# Mutating a nanobody against a Synechococcus DUF1311 protein

The target is a DUF1311 domain-containing protein from Synechococcus sp. HK01-R: MRQLLIVGALALVPQPAAAQPARIQCPGATTPQMRYCAAKSWEQSDAQLRQKVGKRLMEQWHEATKALCSYAYAPYKDGTIYPQMVVGCDDRLNRALLKEFRRRASP

The starting binder is a 115-residue nanobody: QVQLQESGGGLVQAGGSLRLSCAVSGITVSDAIMYWYRQAPGKQRELVAIILTERIKLYADSAKGRFTISRDNTKNTVYLQMDNLKPEDTAVYYCNAFGDTGEYWGQGTQVTVSS

This is the structural model for those sequences.
Amino acid sequence: MRQLLIVGALALVPQPAAAQPARIQCPGATTPQMRYCAAKSWEQSDAQLRQKVGKRLMEQWHEATKALCSYAYAPYKDGTIYPQMVVGCDDRLNRALLKEFRRRASP
Amino acid sequence: QVQLQESGGGLVQAGGSLRLSCAVSGITVSDAIMYWYRQAPGKQRELVAIILTERIKLYADSAKGRFTISRDNTKNTVYLQMDNLKPEDTAVYYCNAFGDTGEYWGQGTQVTVSS
Repeated sequence: MRQLLIVGALALVPQPAAAQPARIQCPGATTPQMRYCAAKSWEQSDAQLRQKVGKRLMEQWHEATKALCSYAYAPYKDGTIYPQMVVGCDDRLNRALLKEFRRRASP
Repeated sequence: QVQLQESGGGLVQAGGSLRLSCAVSGITVSDAIMYWYRQAPGKQRELVAIILTERIKLYADSAKGRFTISRDNTKNTVYLQMDNLKPEDTAVYYCNAFGDTGEYWGQGTQVTVSS
């Protein structure tokens, strides 16, 4: 009797497709979503800066902004929103610097 | 299907070191916020460390200076290096990912620090 590993037959029965989970829509509605969205915004601004700034200055920029943003938000370090405060600070500084490069390009 | 699998826990003497690993499948670790939590018996789960971005990592005060979170994007794995371990670090350690489709947890790995 050829069996069955047609057990494979269970693998052949279509299961109903699970609805794909909704993707997070930024800026998010909950603390974890807002934190995720803030991190993604920083990644975007960082990528844009790396196109304009050499590696050595970029490393110096990262060290400075990390230190300054941690310093600026230190009173809130024990709060649940502190991670996105720091990332948001870094992101806003990146975008301020990008604005200077745009100004330079259009004197 | 997203899966997080912790490993590297065990029994260690006070002052010793352990390296925890979290192997991830179903999502890319560099696309998610990656966390380590721990829970000691009878206590609430507490945050230990976060990788927010490639450049931005945060630590609980109890972990600062002793623990280091890192990731290896080629292995899709997150690590927690734990140095100068104390009996107070005894807990189940959990890996957590928050990605574009939500939150995922590992099953945890036991760390026991003997005095």

The site is mostly helical. The binder's CDR1 sits against target R35, Y36 and K40, while CDR2 covers a largely hydrophobic surface around target W42, Y82, P83 and V87. CDR3 reaches from target P32 and Y36 to the loop running from P21 to I24. Numbering is sequential along each chain and follows no antibody scheme. All structures and effects on binding are computed rather than measured.

## Round 1: D31L

For binding to the target, D31L is predicted to be very harmful. In CDR1, D31 makes a backbone hydrogen bond to target K40, whereas the leucine variant cannot be placed reliably. A backbone bond need not depend on the side chain, so this contact alone does not explain the loss.

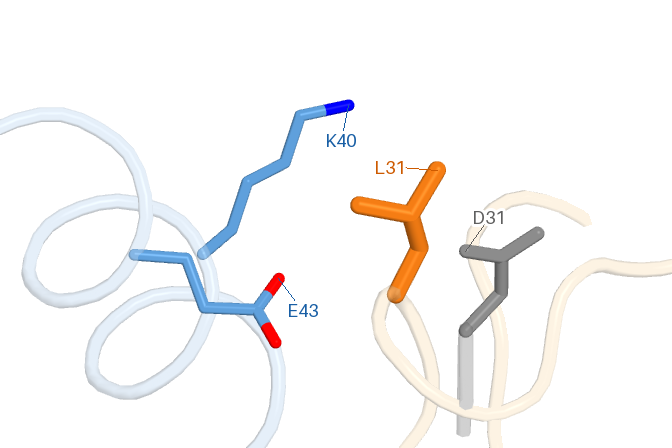
D31L near target K40 and E43, with the old side chain in gray, the new one in orange and target residues in blue. Throughout, dashed lines are the polar contacts of just the one model drawn; the text counts only contacts that most of the models share.

## Round 2: L52S/F98Y

L52S/F98Y makes the nanobody bind much worse in the prediction. L52 in CDR2 rests against target R35 and P83, and F98 in CDR3 nestles among target I24, P32, Q33 and Y36. No convincing complex emerges for the variant. Both mutations put hydroxyls into packed positions, and either could be responsible.

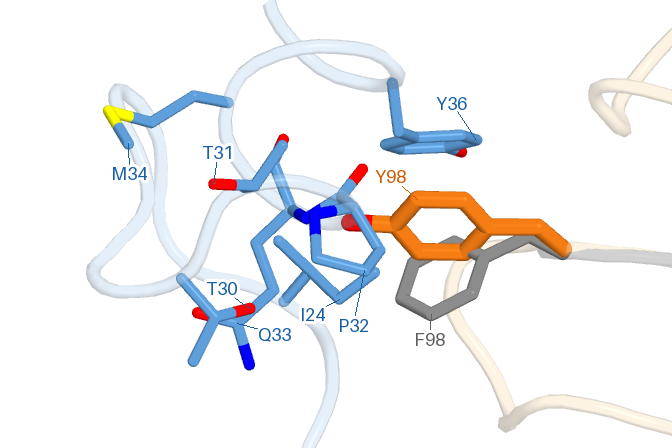
F98Y, overlaid on the earlier design's pose, among target I24, P32, Q33 and Y36.

## Round 3: F98L

With F98L alone, the binder is expected to bind far less strongly. Leucine keeps the position hydrophobic, yet the variant has no dependable binding mode. This suggests that the surface formed by target I24, P32, Q33 and Y36 needs the size or flat face of the phenyl ring.

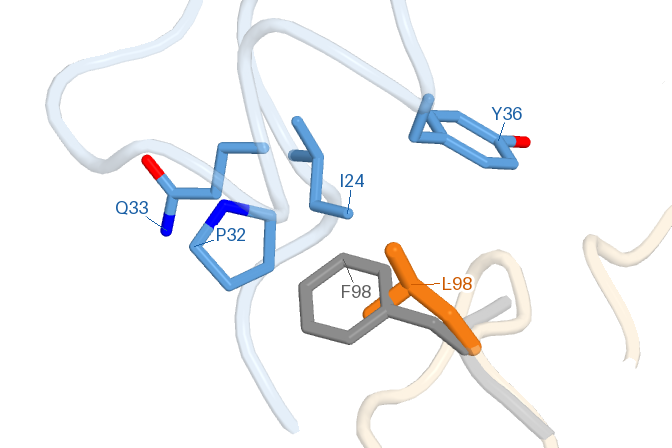
F98L, overlaid on the earlier design's pose, with target I24, P32, Q33 and Y36.

## Round 4: I50N/L58F/F98Y

I50N/L58F/F98Y is predicted to impair binding severely. In CDR2, I50 touches target P83 and L58 lies against target Y82 and P83. The mutations make the first polar, enlarge the second and add a hydroxyl to the binder's F98 ring. The variant's placement is too uncertain to trace the damage to any one of them.

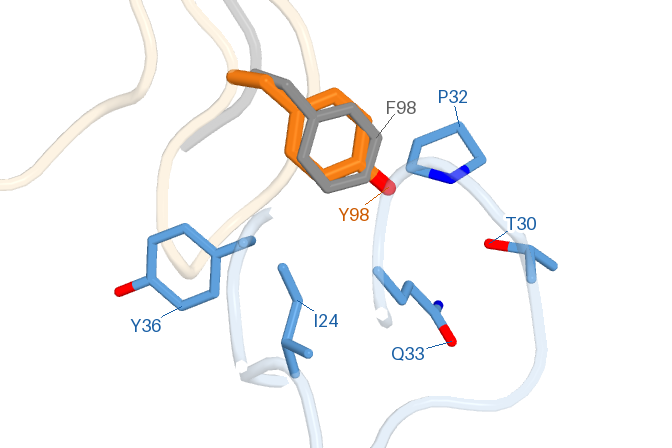
F98Y beside target I24, T30, P32, Q33 and Y36.

## Round 5: I33T/T53S/D100S

For I33T/T53S/D100S, binding is expected to fall sharply. Binder I33 leans on target Y36, binder T53 meets target A39 and W42, and binder D100 forms a salt bridge with target R23 and a backbone hydrogen bond with target I24. The variant finds no credible pose, perhaps because it gives up nonpolar surface and a charge together.

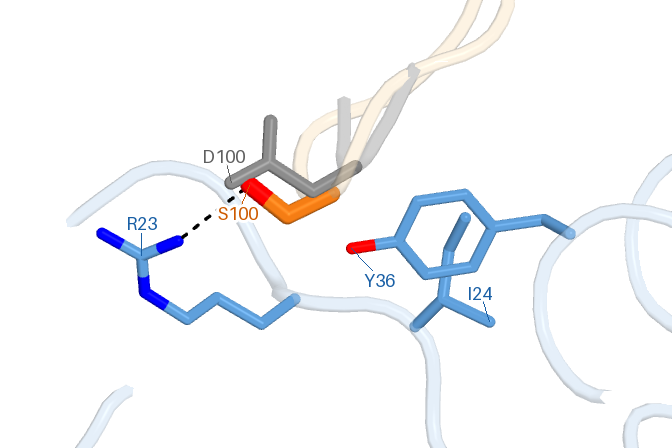
D100S with target R23, I24 and Y36.

## Round 6: R55H/F98Q/T101Y

R55H/F98Q/T101Y is harmful to predicted binding. In CDR2, H55 stays against target W42 and H62 but lacks the arginine's hydrogen bond to H62. Binder Q98 keeps target P32 and Y36 while losing I24 and Q33. Binder Y101 adds target A22 to the threonine's contacts with P21 and R23. Losing the F98 ring plausibly outweighs any gain, though the effects are not separated.

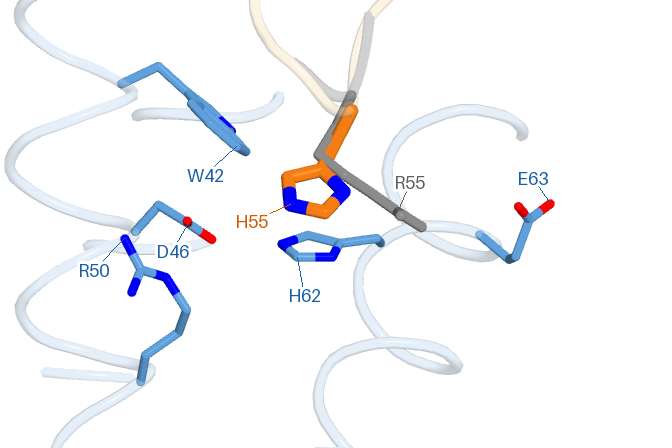
R55H near target W42, R50 and H62.

## Round 7: I33V/L52G

I33V/L52G makes the modelled binding much worse. Valine shortens the CDR1 side chain that meets target Y36, and glycine removes the CDR2 side chain that meets target R35 and P83. The variant cannot be positioned with confidence. As in round 2, loss of L52 is a suspect, and glycine may also loosen the loop.

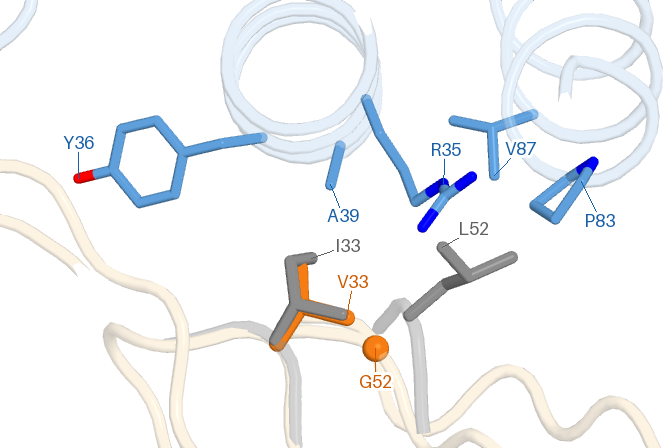
I33V/L52G, overlaid on the earlier design's pose, with target R35, Y36 and P83.

## Round 8: I56F/L58Y/G99D

With I56F/L58Y/G99D, the nanobody is predicted to bind more strongly, and it replaces the starting design as the current lead. Binder F56 retains the isoleucine's contacts with target W42, V87 and D90 and extends to K66 and V86. Binder Y58 adds target V86 to Y82 and P83. Binder position 99 only grazes target I24 and Y36 with either residue.

The larger rings probably fill this hydrophobic surface better, although no mutation is isolated. The gain comes despite the loss of binder D61's salt bridge to target K77 and binder D100's backbone bond to target I24.

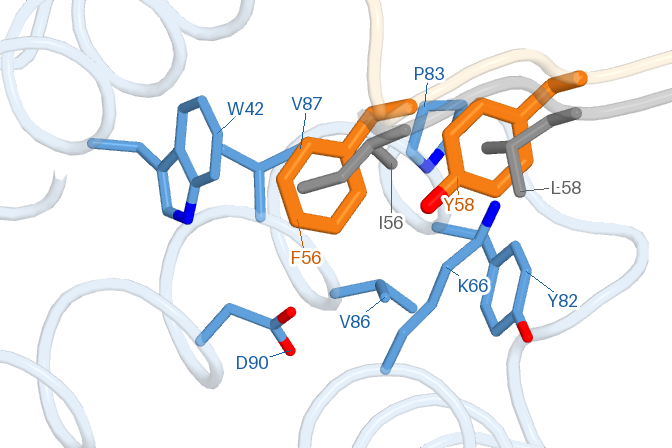
I56F/L58Y against target W42, K66, Y82, P83, V86, V87 and D90.

## Round 9: I50M/F56L

I50M/F56L greatly impairs computed binding relative to the current lead. Binder M50 settles against target R35 and P83, which the isoleucine now only brushes. Binder L56, however, holds just target K66 and V87, letting go of W42, V86 and D90. Both isoleucine and phenylalanine reach target W42 from this position, so shape seems to matter as well as hydrophobicity.

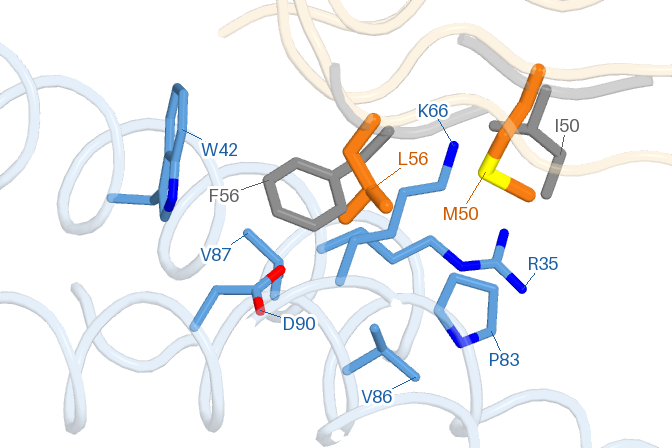
I50M/F56L with target R35, W42, K66, P83 and V87.

## Round 10: I33V

For I33V, binding is expected to rise, and the mutation joins the current lead. Binder I33 touches target R35 and Y36, while valine keeps Y36 in this model. Elsewhere, binder framework residue R71 gains a salt bridge to target E43. The smaller side chain may let the nanobody seat differently. The result also points to L52G as the likelier problem in round 7, although the background differs.

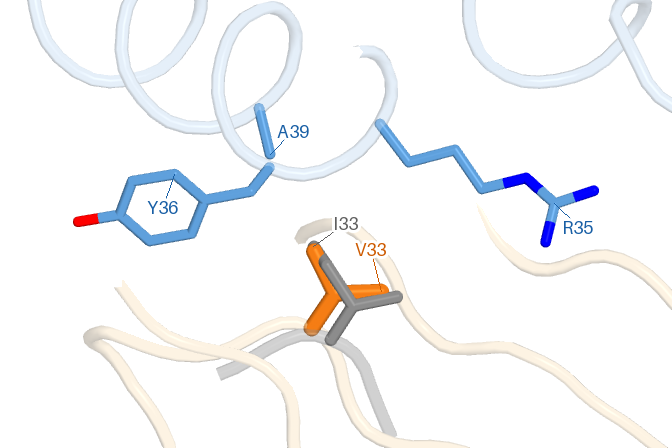
I33V beside target R35, Y36 and A39.

## Round 11: D99G/T101F

D99G/T101F is predicted to benefit binding and is carried forward. Binder T101 has no persistent contact by this stage, whereas F101 lies along target P21, A22 and R23. The restored G99 stays peripheral, but neighbouring D100 regains its backbone bond to target I24 and hydrogen-bonds to target Y36. The ring may supply packing while glycine frees the backbone to pair with the target loop.

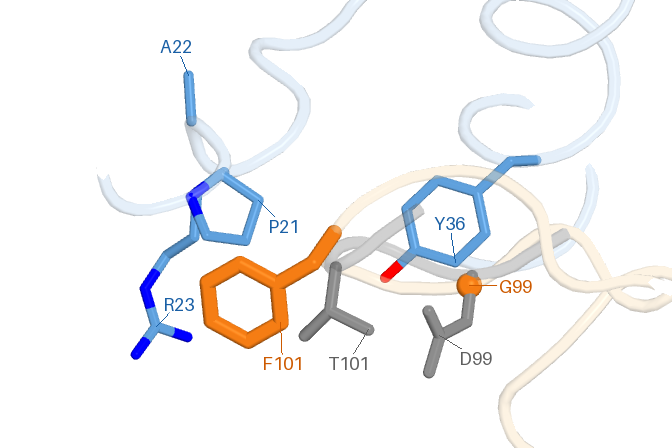
D99G/T101F with target P21, A22, R23 and Y36.

## Round 12: Y35F/F101V

Y35F/F101V makes the current lead bind far worse in the prediction. In CDR1, F35 still rests on target R35 but lacks the hydroxyl that hydrogen-bonds to it. In CDR3, V101 reaches target R23 and no longer P21 or A22. Binder D100 also loses its bond to target Y36. Either mutation, or both, could account for the drop.

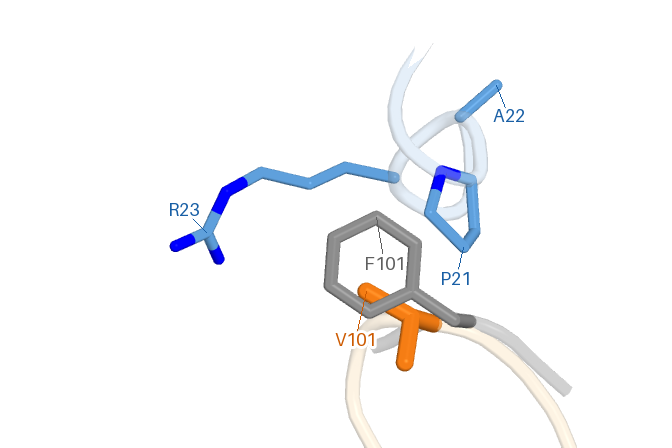
F101V beside target P21, A22 and R23.

## Round 13: I50S/D100F

Given I50S/D100F, the binder is expected to bind less strongly. Binder S50 gives up an already marginal contact. Binder F100 keeps the backbone bond to target I24 and leans on target R23, but cannot replace the aspartate's hydrogen bond to target Y36 or its salt bridge, now with target K40. The bond from binder Y35 to target R35 also disappears. The new packing apparently does not repay these polar losses.

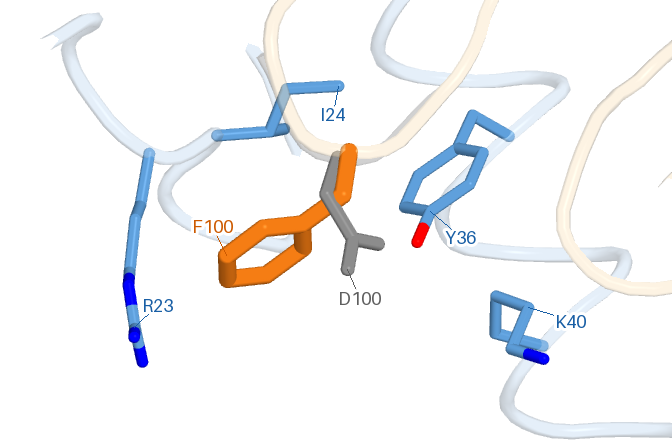
D100F among target R23, I24, Y36 and K40.

## Round 14: D100N/G102S

D100N/G102S is predicted to impair binding. Asparagine is close to aspartate in shape, yet N100 merely skims target Y36, with no bonds to target I24, Y36 or K40. Binder S102 loses the glycine's faint touch on target I24, and binder F101 shifts from target P21 and R23 toward I24 and Y36. CDR3 seems to rearrange, through loss of either the charge or the glycine's flexibility.

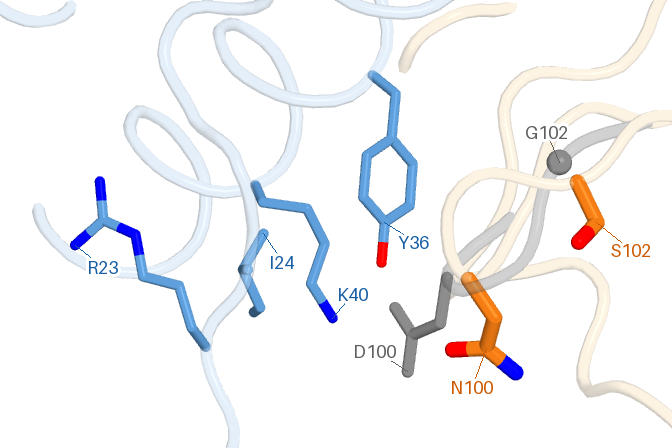
D100N/G102S with target R23, I24, Y36 and K40.

## Round 15: I50F/R55F/F98Y

For I50F/R55F/F98Y, modelled binding falls. Binder F50 gains packing against target R35 and P83, and binder Y98 keeps the same neighbours as phenylalanine. Binder F55 stays on target W42 and H62 but loses the backbone bond to target K66, while binder F56 comes off W42. Crowding in CDR2 is possible, but the contacts do not single out a cause.

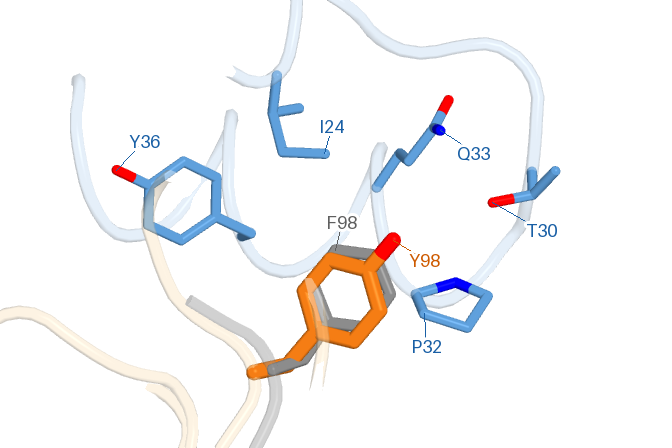
F98Y surrounded by target I24, T30, P32, Q33 and Y36.

## Round 16: L52A/F101A

L52A/F101A is very harmful to predicted binding. Binder A52 loses target R35 and P83 and only brushes A39 and E43. Binder A101 scarcely reaches target R23, leaving P21 and A22 uncovered. Binder F56 also loses target W42 and K66, which suggests that trimming these side chains disturbs packing beyond their own contacts.

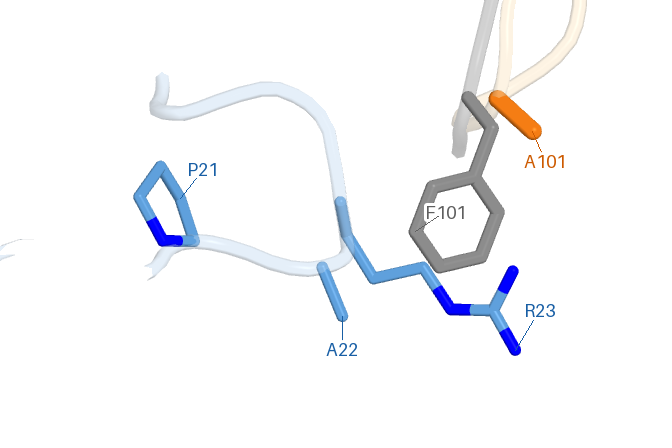
F101A beside target P21, A22 and R23.

## The final design: I33V/I56F/L58Y/T101F

The best design is the lead from round 11, which has a confidently modelled interface and is predicted to bind far better than the start: QVQLQESGGGLVQAGGSLRLSCAVSGITVSDAVMYWYRQAPGKQRELVAIILTERFKYYADSAKGRFTISRDNTKNTVYLQMDNLKPEDTAVYYCNAFGDFGEYWGQGTQVTVSS

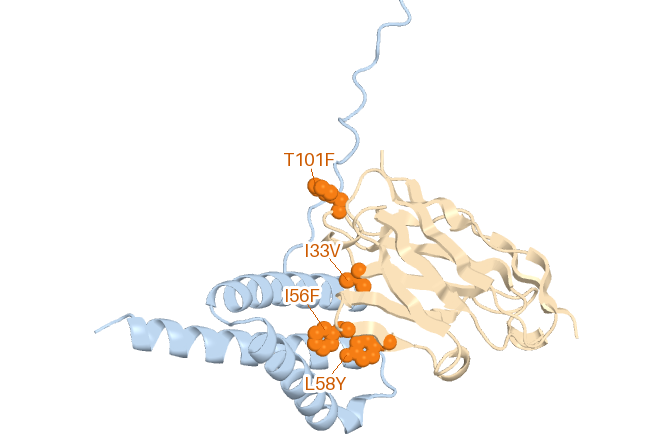
The final complex, with the target in pale blue, the binder in pale orange and side chains that differ from the start as orange spheres.

## What this target wants from a binder

The predictions favor aromatic packing in both CDR2 and CDR3. In CDR2, F56 and Y58 cover the target surface around W42, Y82, P83 and V87, supported by binder L52, T53 and R55. In CDR3, F98 fits against target I24, P32, Q33 and Y36, and F101 covers target P21 to R23. Of these rings, only F98 is tested alone, so the case for the others rests on combined mutations.

Around that packing, the predictions favor specific polar partners: binder Y35 for target R35, binder R71 for target E43, and an aspartate at binder position 100 for target Y36 and K40, with its backbone paired to target I24. Valine is preferred over isoleucine at binder position 33, and the best design has glycines at 99 and 102.

On the binder, the predictions argue most directly against leucine at 31 or 98. From combined mutations, they also discourage shrinking L52, F56 or F101, removing the Y35 hydroxyl or the D100 charge, and putting tyrosine or glutamine at 98. No variant that replaces I50 improves on its lead, even when the new side chain adds packing.